Interviewer: The target is the molybdopterin synthase sulfur carrier subunit from Bacteroidota: MKTQKLKILFFGMTAEASGCRELQTDCLPTTGDLQKTLLEKFPLLKTQNFTLAVNEQVVNHGLHPLEAGDEIALLPPFSGG

The starting nanobody, numbered sequentially along its chain, is: QVQLVESGGGLVQAGGSLRLSCAASGSIADFEAEGWYRQAPGKQRELVATIILGRYTSYADSVKGRFTISRDNAKNTVYLQMNSLKPEDTAVYYCRHALGLSPGSPHYWGQGTQVTVSS

Backbone model:
């Protein structure tokens, strides 16, 4: 149908830094492009460490392709023991 | 205090499957991250799979497509489904539960379960 955007979910300190828990935005080609756009839109995110998940799969690089309708979560980083 | 007990390990032929369970002594509903780690003889412990906030998963490259982590809050149990097992998957597998995502947050380890994959 007409799902033309990305759905962005903000968790933990990223929700405080952005001032919202959910946002829809125009689709962008990659996770790196999205991260750049989000940092420009929400400058307080620049001081935060966070990880992205695309459709509930954590990604750790900026080259993951995105498609309209994708759901992206900004997560606080999880340190393994 | 939460205690974690791993089970489901054992000896299996290459190509086979096992499902590991990590049963908690109490509710895990408030825990924000859970994971499976493994340690092979002579190697450092490595992260195998994580589940964050009960839904966001991550896997080591060596296990992607073969292993699946899941969480069942009603049973206070985290699972690792391991398919297409290889001899290099032989290790002691440990579960870890973290109350929060911060490095200083309380976390708990199980005592481990042995997985041995024969060729």

Designer: Every structure and binding effect here comes from a computer prediction, not a laboratory measurement.

Interviewer: The binder's Y56, in CDR2, rests against the target's F11, A53, E56, A73 and L75. Tell me whether Y56->R affects binding.

Designer: It seems to: predicted binding weakens sharply, with no reliable pose. That patch is mostly hydrophobic and probably resists burying a charge.

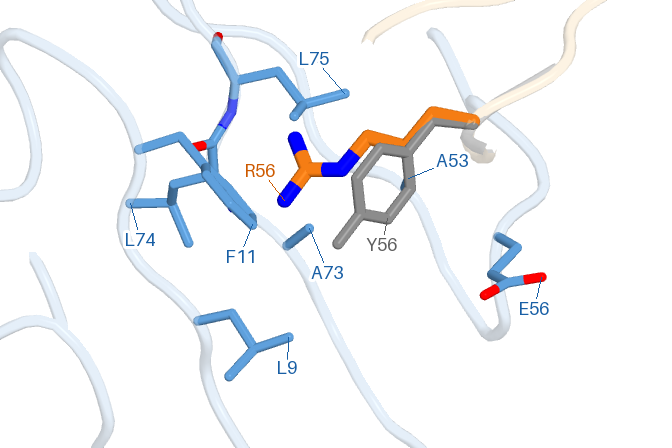
Y56->R laid onto the parent's pose near target F11, A53, E56, A73 and L75, with the old side chain gray, the new one orange and target residues blue. Throughout, dashed lines are the polar contacts of just the one model drawn; the discussion ignores those that don't recur across predictions.

Interviewer: Could Y56->K, at the same patch, weaken the interaction?

Designer: Yes, it likely weakens it greatly, and the placement is uncertain. Even with the target's E56 nearby, a flexible, charged chain seems a poor substitute for a ring.

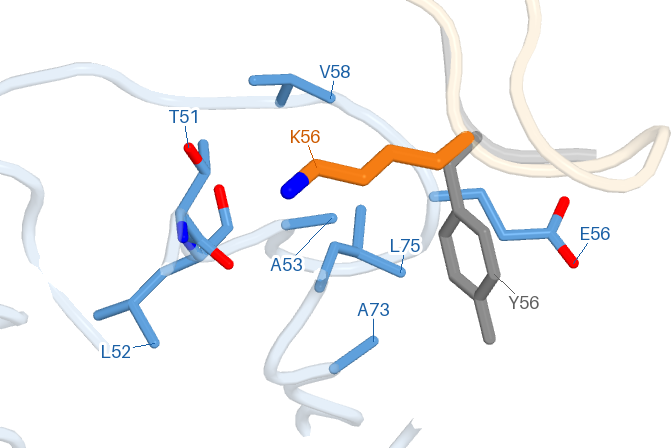
Y56->K laid onto the parent's pose near target A53, E56, V58, A73 and L75.

Interviewer: The binder's R55, also in CDR2, forms salt bridges with the target's E56 and E71. Will the target be bound less tightly after R55->H?

Designer: Yes, less tightly by prediction, with no dependable pose. Histidine is shorter and mostly neutral, so it probably cannot maintain those bridges.

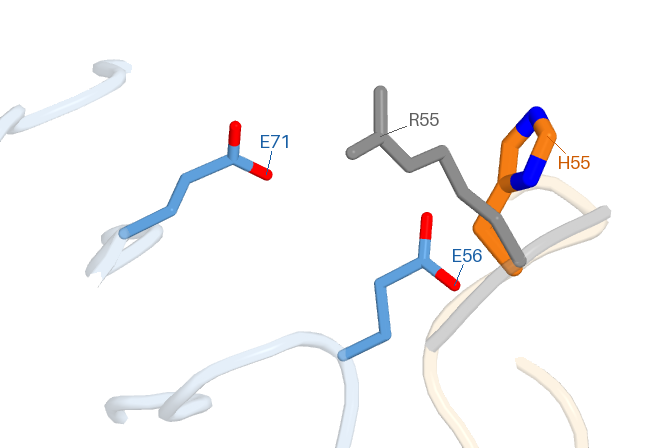
R55->H beside target E56 and E71.

Interviewer: The binder's L53, in CDR2, leans on the target's F11. Tell me whether L53->K affects binding.

Designer: It seems to: modelled binding weakens, and no clear arrangement emerges. The phenyl ring presumably prefers leucine's nonpolar bulk.

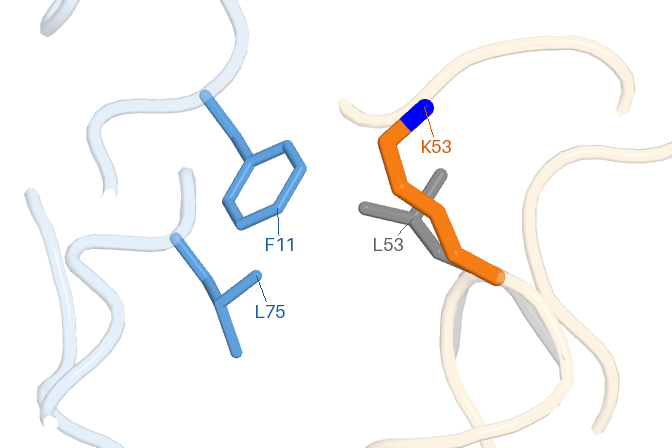
L53->K beside target F11 and L75.

Interviewer: Could R55->L, replacing the arginine that pairs with the target's glutamates, weaken the interaction?

Designer: Yes, it likely does, and the pose is unresolved. Leucine offers those carboxylates neither charge nor hydrogen bonds.

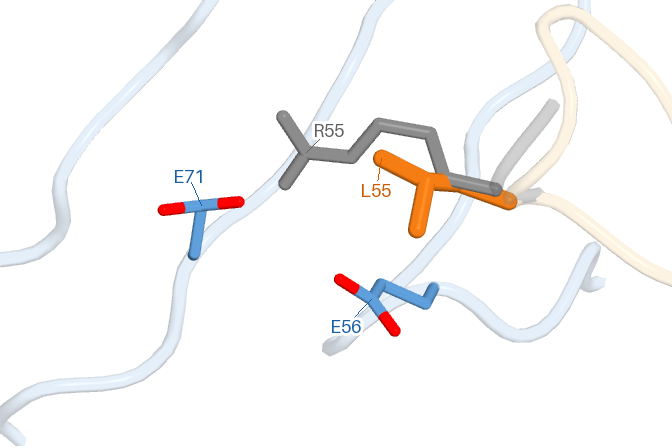
R55->L beside target E56 and E71.

Interviewer: Will the target be bound less tightly after R55->Y at that acidic spot?

Designer: Yes, much less tightly in the prediction, without a trustworthy pose. A hydroxyl can donate a hydrogen bond, but apparently cannot replace the positive charge.

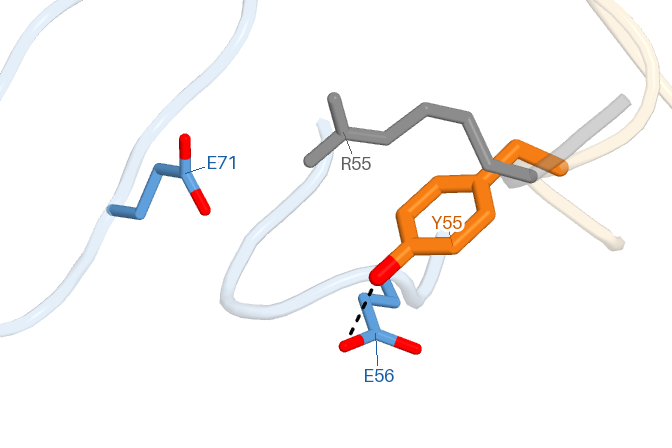
R55->Y beside target E56 and E71.

Interviewer: Back at the ring that covers the target's F11 and L75, tell me whether Y56->S affects binding.

Designer: It seems to: computed binding falls steeply, and the binder finds no definite position. Serine keeps a hydroxyl but probably leaves the hydrophobic patch uncovered.

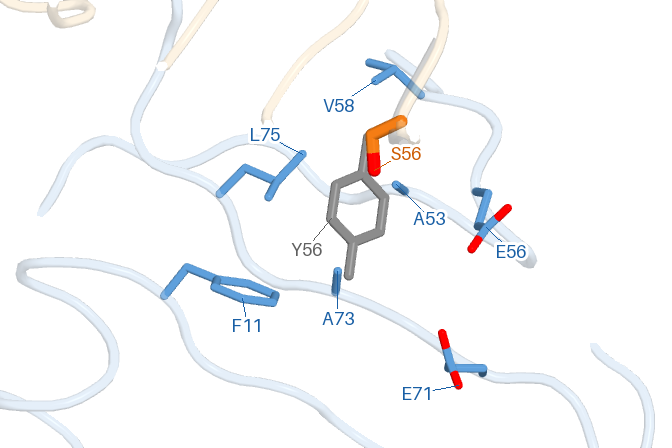
Y56->S laid onto the parent's pose near target F11, A53, E56, A73 and L75.

Interviewer: The binder's P103, in CDR3, makes no consistent contact with the target. Could P103->Y weaken the interaction?

Designer: Yes, it likely does, leaving the pose in doubt. Contacts don't explain this, though proline may help shape the loop.

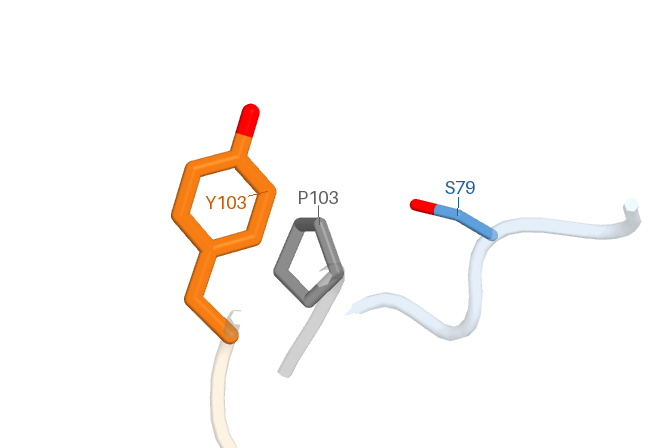
P103->Y laid onto the parent's pose near target S79.

Interviewer: Will the target be bound less tightly after L53->A, which trims the side chain touching its F11?

Designer: Yes, less tightly as modelled, with no convincing placement. Alanine is nonpolar but probably too short to reach the ring.

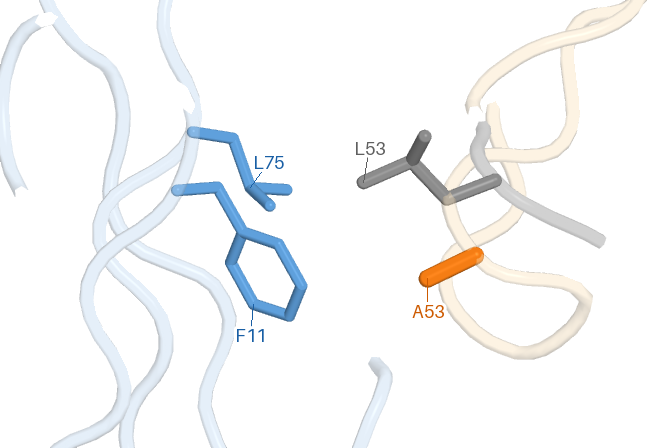
L53->A beside target F11 and L75.

Interviewer: The binder's A33, in CDR1, sits against the target's F78. Tell me whether A33->G affects binding.

Designer: It seems to: predicted binding improves, so this candidate becomes the parent. G33 only grazes F78, while the binder's Y37 and R96 gain hydrogen bonds to the backbone of the target's G80. Removing the methyl may let the target's tail settle closer.

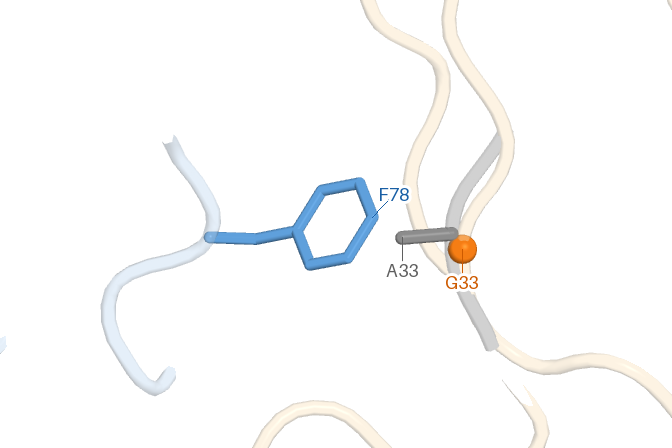
A33->G beside target F78.

Interviewer: On this parent, could Y56->M, at the patch around the target's F11 and L75, weaken the interaction?

Designer: Yes, it likely weakens it severely, with no credible pose. Methionine is hydrophobic, which suggests that the ring's flat, rigid shape matters too.

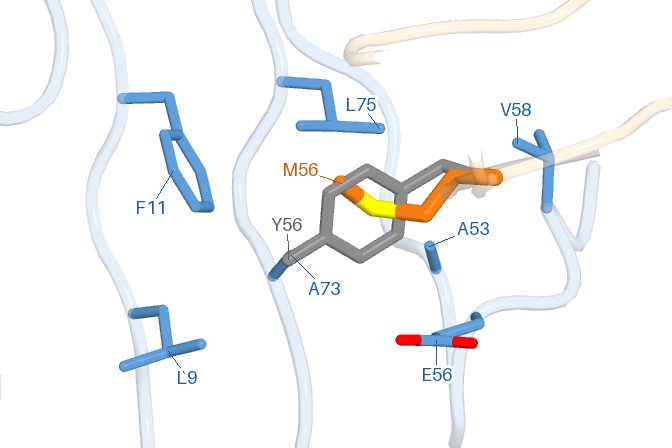
Y56->M near target F11, A53, E56, A73 and L75.

Interviewer: Will the target be bound less tightly after R55->W replaces the partner of its E56 and E71?

Designer: Yes, less tightly by prediction, and the pose shifts. W55 lies against the target's A53, E56, V58 and L75. The binder's Y56 leaves F11 and A53 for V58, its I52 loses L75, and its E32 and L101 reach F11. The new packing apparently cannot make up for the lost salt bridges and displaced tyrosine.

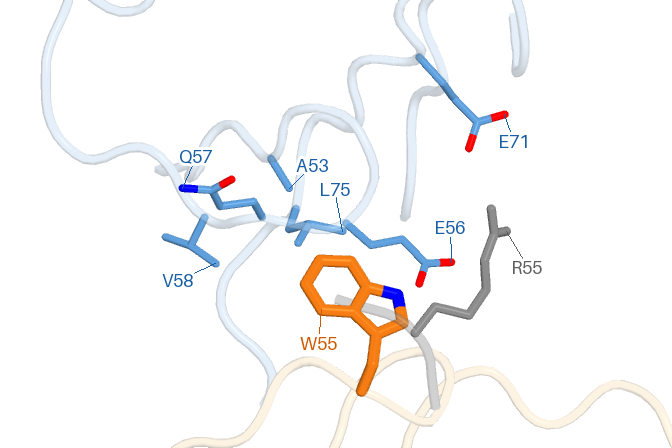
R55->W among target A53, E56, V58, E71 and L75.

Interviewer: With G33 in the parent, tell me whether R55->Y, facing the same glutamates, affects binding.

Designer: It seems to: expected binding again drops sharply, with no settled pose. The gain elsewhere doesn't appear to make the charge dispensable.

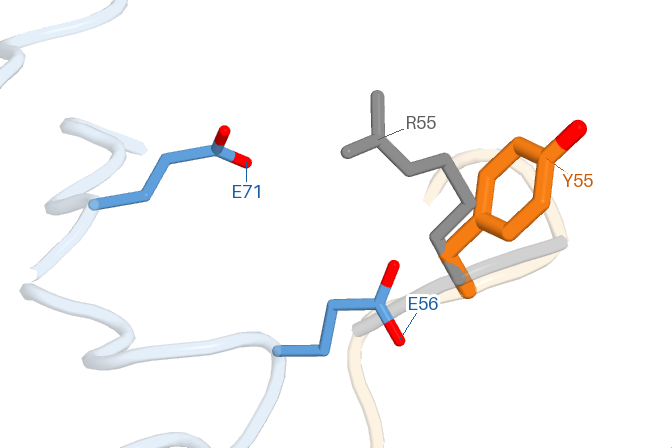
R55->Y beside target E56 and E71.

Interviewer: Could Y56->V, on the target's hydrophobic patch, weaken the interaction?

Designer: Yes, it likely weakens it greatly, and the placement is unclear. Valine suits strands but is probably too small to span this surface.

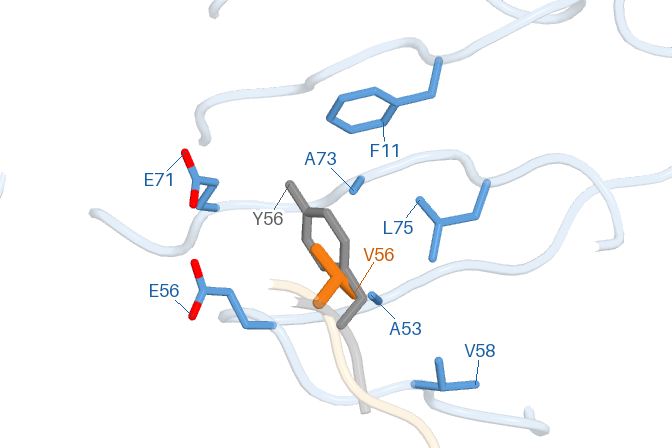
Y56->V near target F11, A53, E56, A73 and L75.

Interviewer: The binder's E34, in CDR1, just brushes the target's F78, and its T57, in CDR2, makes backbone hydrogen bonds with the target's E56 and V58. Will the target be bound less tightly after E34->M + T57->L?

Designer: No, about equally tightly in the prediction, so the parent stays. M34 still only skims F78, and L57 keeps the backbone pairing, which may explain the tolerance. The binder's R96 moves its hydrogen bond from the target's G80 backbone to that of S79.

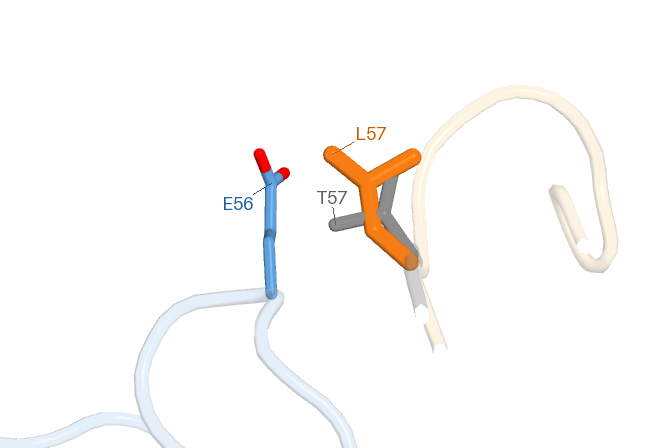
T57->L beside target E56.

Interviewer: In CDR2, the binder's T50 touches the target's F78, and L53 touches F11. Tell me whether T50->V + L53->V affects binding.

Designer: It seems to: modelled binding weakens greatly, with no reliable arrangement. Valine at 53 may fall short of F11, and losing threonine's hydroxyl may also cost something, but the effects can't be separated.

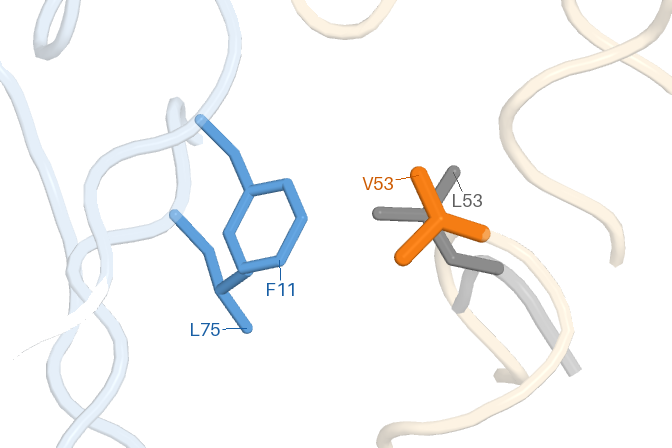
L53->V beside target F11 and L75.

Interviewer: Could Y56->F, against the target's F11, A53, E56, A73 and L75, weaken the interaction?

Designer: Unlikely; it is predicted to strengthen it, and this becomes the parent. F56 touches the same residues. The ring apparently does the work, while the hydroxyl may have been costly to bury.

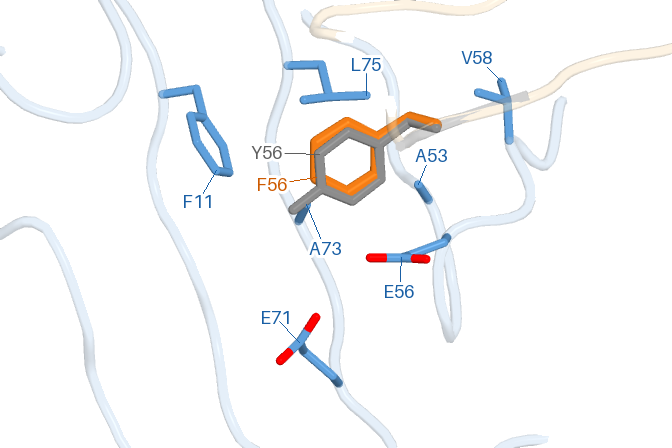
Y56->F among target F11, A53, E56, A73 and L75.

Interviewer: The binder's T57 pairs with the backbone of the target's E56 and V58, and its neighbour S58 rests on V58. Will the target be bound less tightly after T57->R + S58->D?

Designer: No, more tightly by prediction, and both swaps are kept. R57 retains the backbone bonds and D58 still touches V58, so these contacts don't explain the gain, and neither swap can be credited alone.

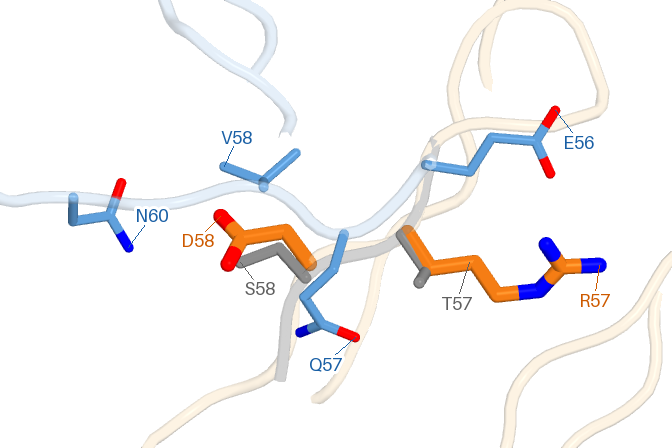
T57->R + S58->D beside target E56, Q57, V58 and N60.

Interviewer: Which design comes out best overall?

Designer: The one carrying A33->G + Y56->F + T57->R + S58->D. It is predicted to bind far better than the start, with moderate confidence in its interface. Its sequence is: QVQLVESGGGLVQAGGSLRLSCAASGSIADFEGEGWYRQAPGKQRELVATIILGRFRDYADSVKGRFTISRDNAKNTVYLQMNSLKPEDTAVYYCRHALGLSPGSPHYWGQGTQVTVSS

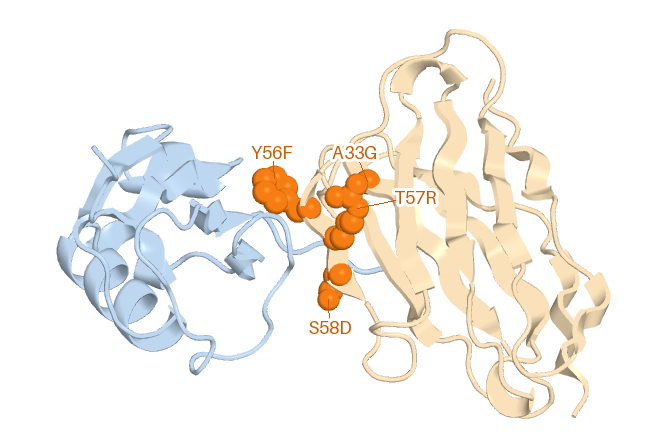
The whole final complex, with the target pale blue, the binder pale orange and side chains that differ from the start as orange spheres.

Interviewer: What does this target want from a binder?

Designer: The predictions favor a CDR2 that matches both a hydrophobic patch and its acidic edge. Binder position 56 needs an aromatic ring, preferably phenylalanine, over the target's F11, A53, A73 and L75. Position 55 favors arginine for the target's E56 and E71, and 53 favors leucine against F11. Position 57 binds through its backbone and accepts varied side chains, with R57 and D58 favored as a pair.

In the modelled complex, the binder's T50, I52, R96, A98 and L101 surround the target's F78, with glycine preferred at nearby position 33. The binder's R96, Y37 and W109 hold the target's tail at S79, G80 and G81.

The predictions argue against non-aromatic residues at 56, giving up the charge at 55, shrinking or charging 53, and replacing P103 with tyrosine.